The surface covered by the binder was a short helix of the target, together with the loop leading into it and other loops lying close by. It offered a greasy centre of leucine, alanine and methionine side chains, edged by polar and charged groups: threonine, lysine and glutamate towards one end, arginine towards the other. The target was the DUF6950 domain-containing protein from an unclassified member of the Caudoviricetes, the tailed bacteriophages; the sequence used may be one domain of it.

Target sequence: MNYINILEKYNFQELEYGKNDCNIQFLECFEPNIYKEILGRYKTELGGARKAKQLCGYMSIKELVLDNPNIYKPIDVNFVRYGDFFVNNHHIAICLGDKTFAYVDGHFRVVDTKIFTDDVKFKPYRKDI

The binder was a 63-residue helical miniprotein. Its first helix lay along the target's helix, and its second helix and the loop after it covered the adjoining loops.

Starting binder sequence: MTEKEKEEALEYLADMRGYFKDVYGKEGTPQEIAAFGDEKSHILSEQGLKTLELVKQYLKENQ

Backbone model:
């Protein structure tokens, strides 16, 4: 999967719930069937949780990931690689190798992956297959 | 509340009411909606928490 090609349209864009947020980005990269059903269907953070719950039974990507350990495997921070992703309570960042795509200072952009591997609040995962 | 704040609160409130109805199968009272917002607050960003407070202010002022 070429995550850089998917994420290019979000680069340096401001947050817009339901169209350009970290959940939409994650879903386009890793859950394209859910992405197609939810895109443009909410305009608020809580509206997104509502729609996700209706469509797939989870309020958040964190819930989806934690409830599907056969699909999303926890990864040791020392072995994070391209295509892995970091999750905390509110955010997702997609690892592109030395750089990670994340929401920083009002925009989505690449930053040093070390920011996330050094932050104990972010847990890394890998989609199996 | 400013007009902009009221508009923001009303948009969020519509989603809160819809979500409450999905879960409980009924229309929520202002008190029930506010409590539901608190129940869901753990998934909210800092901006979402600020907006929740605007919703609570709107509900109090328009009972």

Binding was never measured: the structures and the effects described here are all computed, by structure prediction. Each candidate was made from the incumbent, the best design up to that point, and compared with it.

### Candidate 1: Leu44 to Ile, Gly48 to Arg

Both mutations lay near the target's Glu45. Binder Leu44, in the loop after the second helix, packed against Glu45 and hydrogen-bonded through its backbone to target His90. Binder Gly48, at the start of the third helix, only just reached Glu45. With Leu44 to Ile and Gly48 to Arg together, the binder's grip on the target was predicted to be loosened, and the incumbent was retained. Neither new side chain was placed reliably. The arginine's bulk may have been hard to fit where glycine had been, but the pair was not separated.

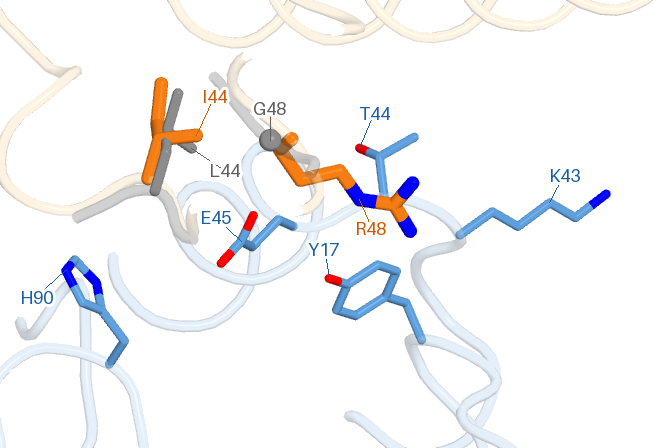
Binder mutations Leu44 to Ile and Gly48 to Arg, laid onto the earlier design's pose, with target residues Tyr17, Lys43, Thr44, Glu45 and His90; old side chains are gray, new ones orange and target residues blue. Each close-up shows one of several predicted models, with close polar atoms joined by dashes; the discussion ignores those that don't recur across predictions.

### Candidate 2: Tyr19 to Leu, Lys40 to Phe

Binder Tyr19, on the first helix, lay against target Leu46, Ala49 and Arg50. Binder Lys40, on the second helix, rested on target Leu46 and Met59. Following Tyr19 to Leu and Lys40 to Phe, the binder was expected to bind the target more weakly, so neither mutation was kept. The model gave no dependable position for either replacement. Leucine lacks tyrosine's aromatic ring and phenylalanine lacks lysine's charge; either loss could have mattered, and this candidate could not say which did.

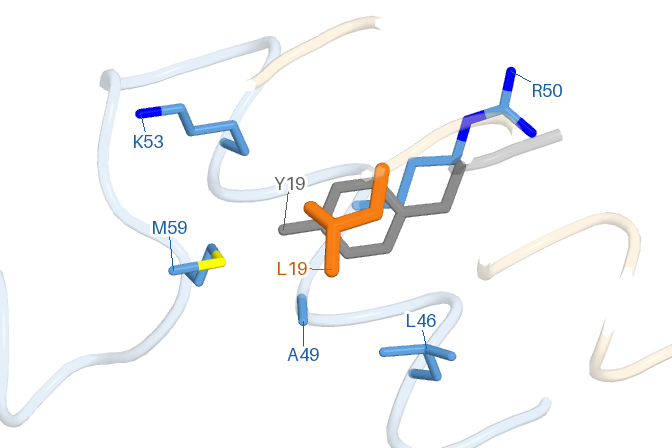
Binder mutation Tyr19 to Leu, with target residues Leu46, Ala49, Arg50, Lys53 and Met59.

### Candidate 3: Asp22 to Gln

Binder Asp22, further along the first helix, formed a salt bridge with target Arg50 and a hydrogen bond to target Gln54. The Asp22 to Gln variant was predicted to lose affinity, and the incumbent stood. The glutamine's new contacts could not be assigned with confidence. A likely reason is charge: glutamine is polar but neutral, so it cannot form a salt bridge with the arginine.

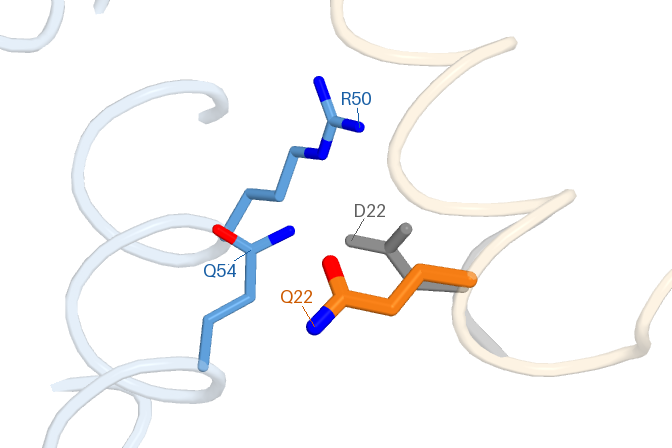
Binder mutation Asp22 to Gln, laid onto the earlier design's pose, with target residues Arg50 and Gln54.

### Candidate 4: Lys40 to Glu

This mutation returned to binder Lys40, whose side chain lay over target Leu46 and Met59, this time on its own. The predicted outcome of Lys40 to Glu was a loss of binding to the target, and lysine was retained. Where the glutamate settled was uncertain. It is shorter than lysine and carries the opposite charge, so it was probably less able to cover the two greasy target side chains.

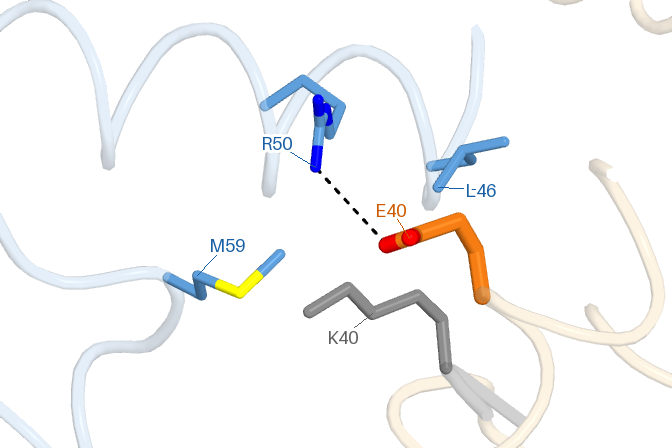
Binder mutation Lys40 to Glu, with target residues Leu46, Arg50 and Met59.

### Candidate 5: Tyr19 to Arg, Leu44 to Tyr

In the incumbent, binder Tyr19 covered target Leu46, Ala49 and Arg50, while binder Leu44 packed on target Glu45 and made its backbone hydrogen bond to target His90. The binder was altered by Tyr19 to Arg and Leu44 to Tyr, and its modelled grip on the target was thereby loosened. Neither mutation was carried forward. The new contacts were not resolved for either residue. At position 19, a positive charge close to target Arg50 would be expected to repel it, though the tyrosine at position 44 may have contributed to the loss.

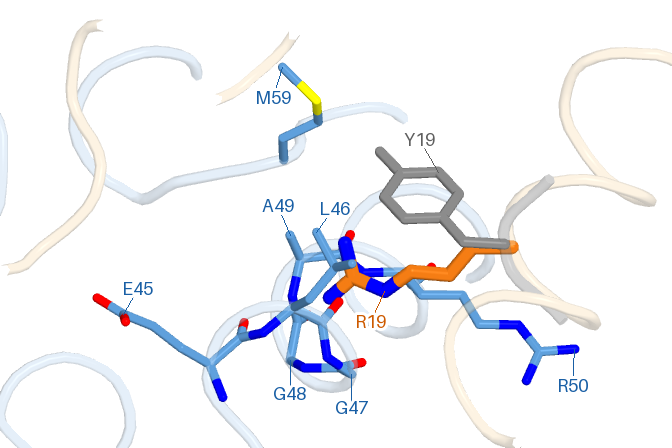
Binder mutation Tyr19 to Arg, laid onto the earlier design's pose, with target residues Glu45, Leu46, Gly47, Gly48, Ala49, Arg50 and Met59.

### Candidate 6: Gly48 to Pro

Binder Gly48 made only marginal contact with target Glu45. Following Gly48 to Pro, the binder was predicted to bind the target more weakly, and glycine stayed. The proline could not be placed with any certainty. Because glycine contributed so little contact, the cause may have lain in the binder's own backbone, which proline makes more rigid, rather than in a lost interaction.

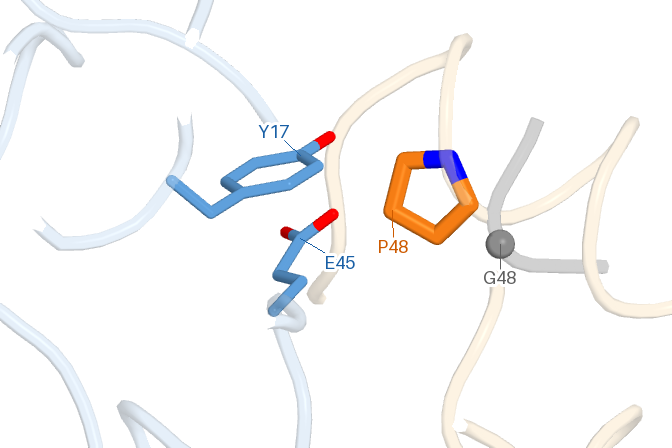
Binder mutation Gly48 to Pro, with target residues Tyr17 and Glu45.

### Candidate 7: Tyr19 to Gln

Here binder Tyr19, packed on target Leu46, Ala49 and Arg50, was changed alone. The Tyr19 to Gln variant was expected to lose affinity, and the incumbent was unchanged. No trustworthy contacts were obtained for the glutamine. It is polar and has no ring, which probably suited the greasy target surface around Leu46 and Ala49 less well.

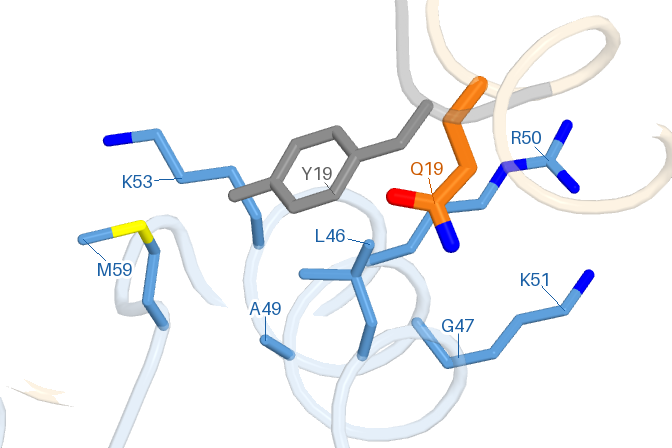
Binder mutation Tyr19 to Gln, laid onto the earlier design's pose, with target residues Leu46, Gly47, Ala49, Arg50, Lys51, Lys53 and Met59.

### Candidate 8: Tyr19 to Leu

Leucine had already been tried at binder position 19 alongside a change at Lys40; here it was tested alone, again replacing the tyrosine that lay on target Leu46, Ala49 and Arg50. The predicted outcome of Tyr19 to Leu was a loss of binding to the target, and tyrosine was kept. The leucine's position remained unclear. Leucine is greasy, so the loss suggests that greasiness alone was not enough and that the larger aromatic ring mattered.

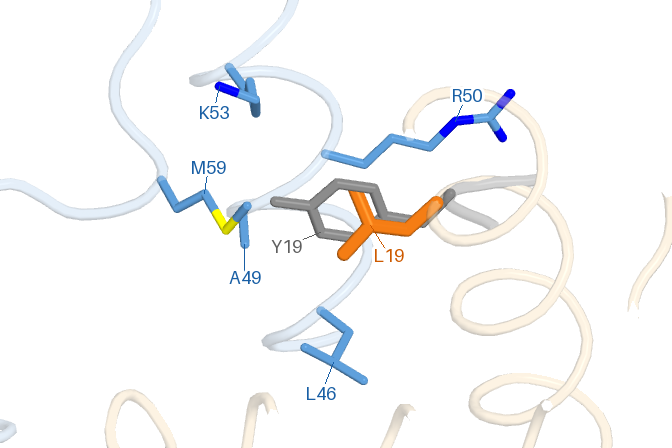
Binder mutation Tyr19 to Leu, with target residues Leu46, Ala49, Arg50, Lys53 and Met59.

### Candidate 9: Ser45 to Leu

Binder Ser45, in the loop before the third helix, hydrogen-bonded to target Glu45 through both its backbone and its side chain. The binder was altered by Ser45 to Leu, and its grip on the target was predicted to be loosened as a result; serine was retained. The model could not settle the leucine's contacts. Leucine's side chain cannot hydrogen-bond, so at least that link to the glutamate would have gone.

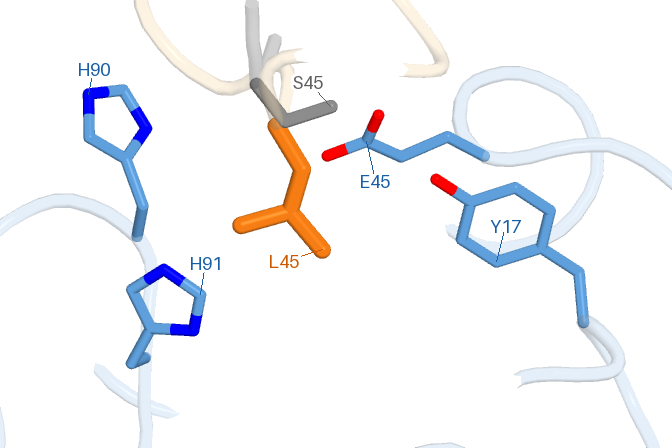
Binder mutation Ser45 to Leu, with target residues Tyr17, Glu45, His90 and His91.

### Candidate 10: Ile43 to Arg

Binder Ile43, near the end of the second helix, sat at the fringe of target Glu45, Leu46, Ala49, Met59 and His90, touching each only lightly. Following Ile43 to Arg, the binder was expected to bind the target more weakly, and isoleucine remained. The arginine had no well-defined place in the model. A large charged side chain was probably a poor substitute beside the greasy leucine, alanine and methionine.

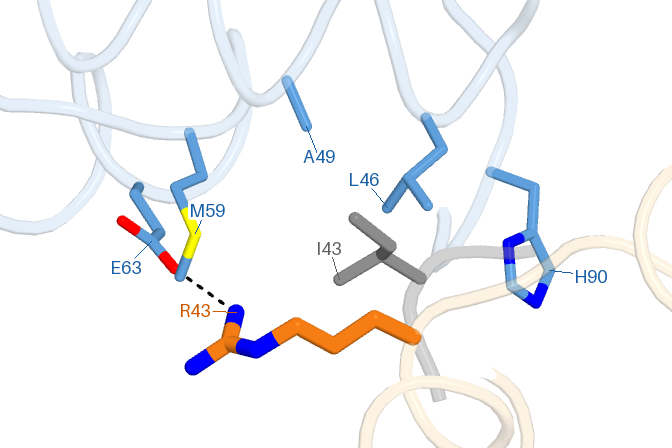
Binder mutation Ile43 to Arg, with target residues Leu46, Ala49, Met59, Glu63 and His90.

### Candidate 11: Lys40 to Asn, Ile43 to Val, Ser45 to Asn

Three neighbouring binder positions changed together. Lys40 rested on target Leu46 and Met59, Ile43 lightly touched the surface around them, and Ser45 hydrogen-bonded to target Glu45. The variant carrying Lys40 to Asn, Ile43 to Val and Ser45 to Asn was predicted to lose affinity, and none of the three was adopted. Their new contacts were all left uncertain. Asparagine is shorter than lysine and valine smaller than isoleucine, so coverage may have shrunk, but the loss cannot be assigned to any one mutation.

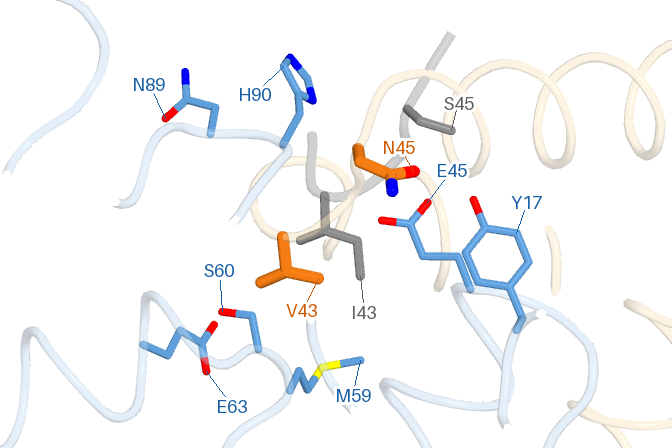
Binder mutations Ser45 to Asn and Ile43 to Val, with target residues Tyr17, Glu45, Met59, Ser60, Glu63, Asn89 and His90.

### Candidate 12: Gly18 to Leu, Tyr24 to Phe, Gln47 to Glu

Binder Gly18, on the first helix, just reached target Arg50. Binder Tyr24, at the end of that helix, and binder Gln47, on the third, had no steady contact with the target. The predicted outcome of Gly18 to Leu, Tyr24 to Phe and Gln47 to Glu was a gain in binding to the target, and all three were carried forward in a new incumbent. Leu18 now packed on target Arg50, Glu47 came lightly against target Tyr17 and Tyr103, and Phe24 still touched nothing steadily. The added side chain at position 18 probably helped, but the three were never separated.

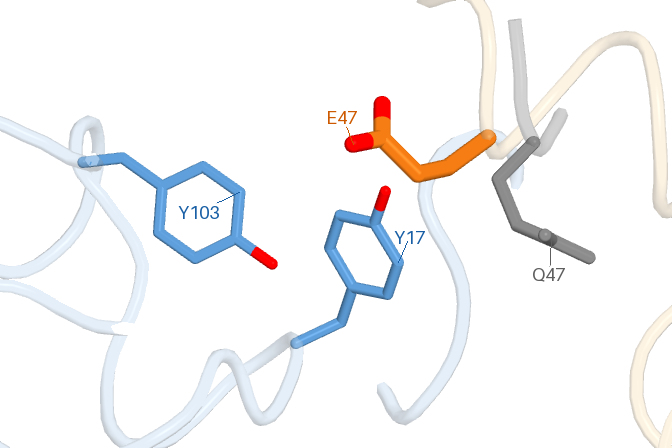
Binder mutation Gln47 to Glu, with target residues Tyr17 and Tyr103.

### Candidate 13: Tyr19 to Phe, Leu44 to Glu

Binder Tyr19 still covered target Leu46, Ala49 and Arg50, and binder Leu44 still packed on target Glu45 with its backbone bonded to target His90. The binder was altered by Tyr19 to Phe and Leu44 to Glu, and its computed grip on the target was thereby greatly loosened. The incumbent held. Neither new residue was confidently placed. A glutamate at position 44 would put negative charge near target Glu45, a plausible source of repulsion, although the loss of tyrosine's hydroxyl cannot be excluded.

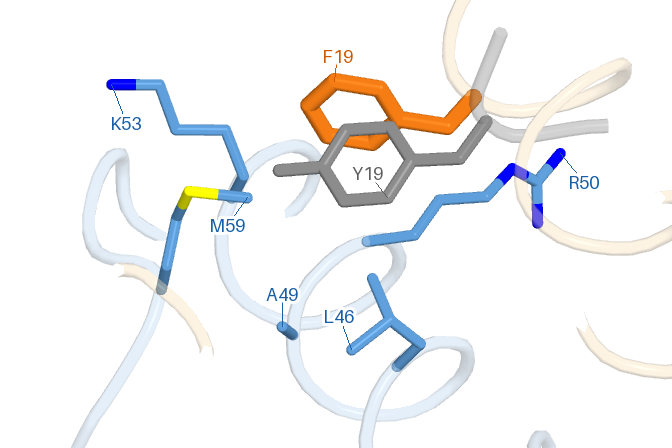
Binder mutation Tyr19 to Phe, with target residues Leu46, Ala49, Arg50, Lys53 and Met59.

### Candidate 14: Tyr12 to Phe

Binder Tyr12, on the first helix, packed on target Thr44 and Leu46. Following Tyr12 to Phe, the binder was predicted to bind the target much more strongly, and the mutation was carried forward. Phe12 packed on the same two target residues. The change removed only a hydroxyl, which had no recorded hydrogen bond to the target, so a purely greasy ring may suit this spot better; the contacts do not explain why the gain was so large.

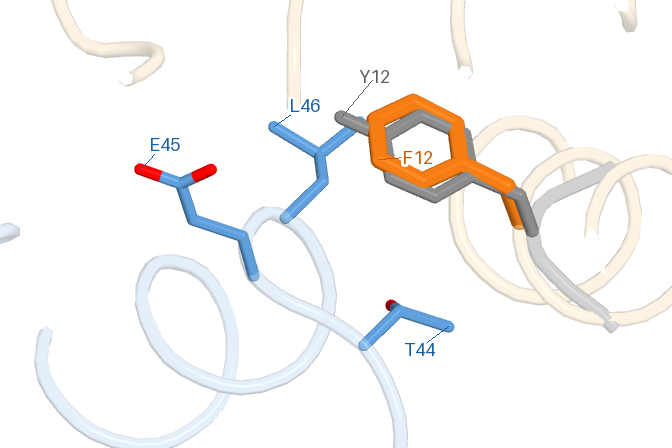
Binder mutation Tyr12 to Phe, with target residues Thr44, Glu45 and Leu46.

### Candidate 15: Glu11 to Asp, Lys26 to Phe

Binder Glu11, on the first helix, packed on target Lys43. Binder Lys26, in the loop after that helix, had no steady target contact. The variant with Glu11 to Asp and Lys26 to Phe was predicted to gain affinity, and both mutations entered the incumbent. Asp11 only grazed target Lys43 and Thr44, and Phe26 made no steady contact. Elsewhere, binder Tyr19 gained packing on target Met59, Leu44 on Leu46, and Glu47 on Tyr103, while Asp22 lost its bond to Gln54, Lys40 its packing on Leu46, and Ile43 its packing on Met59. The direct contacts do not explain the gain, which may reflect these shifts.

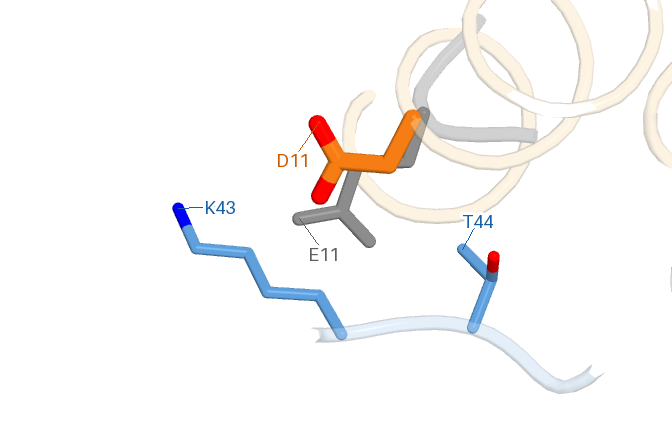
Binder mutation Glu11 to Asp, with target residues Lys43 and Thr44.

### Candidate 16: Leu18 to Phe

Binder Leu18, introduced earlier, packed on target Arg50. The predicted outcome of Leu18 to Phe was a large loss of binding to the target, and leucine was retained. Phe18 still packed on Arg50, so the listed contact does not account for the drop; the bulkier, rigid ring may simply have fitted less well.

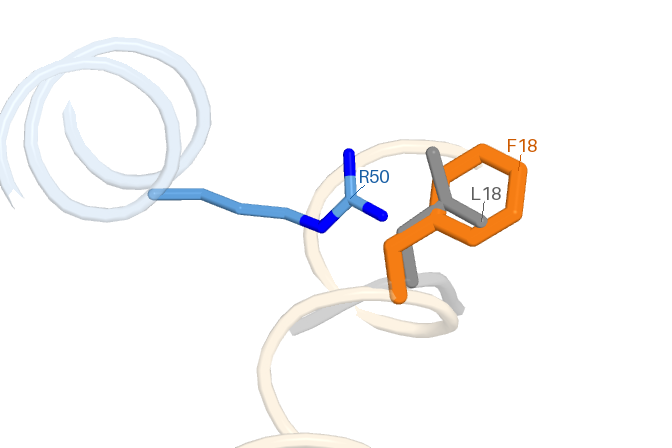
Binder mutation Leu18 to Phe, with target residue Arg50.

### The final design

The best design was the incumbent left by candidate 15, carrying Glu11 to Asp, Tyr12 to Phe, Gly18 to Leu, Tyr24 to Phe, Lys26 to Phe and Gln47 to Glu. It was predicted to bind far more strongly than the starting binder, through a confidently modelled interface.

Final binder sequence: MTEKEKEEALDFLADMRLYFKDVFGFEGTPQEIAAFGDEKSHILSEEGLKTLELVKQYLKENQ

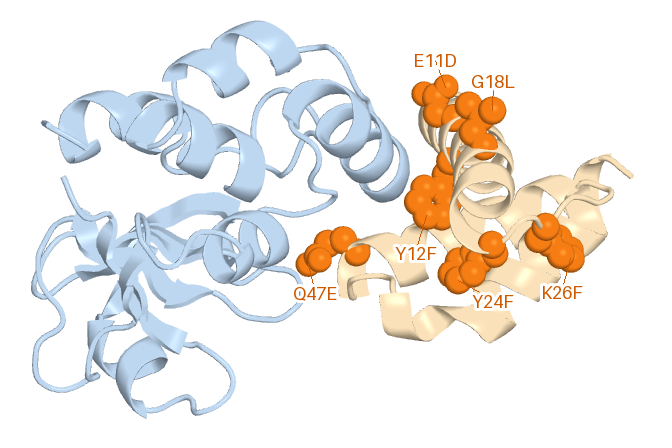
The whole final complex, with the target in pale blue, the binder in pale orange, and the side chains that differ from the start as orange spheres.

### What this target wants from a binder

The predictions favored a first helix with a greasy, aromatic face against the target's helix. Position 12 preferred phenylalanine to tyrosine, over target Thr44 and Leu46. Position 19 favored tyrosine: leucine, glutamine and arginine were all predicted to be worse, and phenylalanine was tried only alongside another mutation. Position 18 favored leucine over phenylalanine against target Arg50; its advantage over glycine came in a group.

Charge mattered at the edges. Asp22 paired with target Arg50, and a neutral glutamine was disfavored there. Lysine was favored over glutamate at position 40. Glu47 ended near target Leu15 and Tyr103, hydrogen-bonded to His91, but its benefit was never isolated.

In the loop, a small hydrogen-bonding serine at position 45 suited target Glu45 better than leucine did. Leu44 was best left alone, though its replacements were never tested singly. Proline at position 48 and arginine at position 43 were best avoided. Asp15, bonded to target Thr44, and Met16, packed on Leu46, also belonged to the final interface, but neither was tested.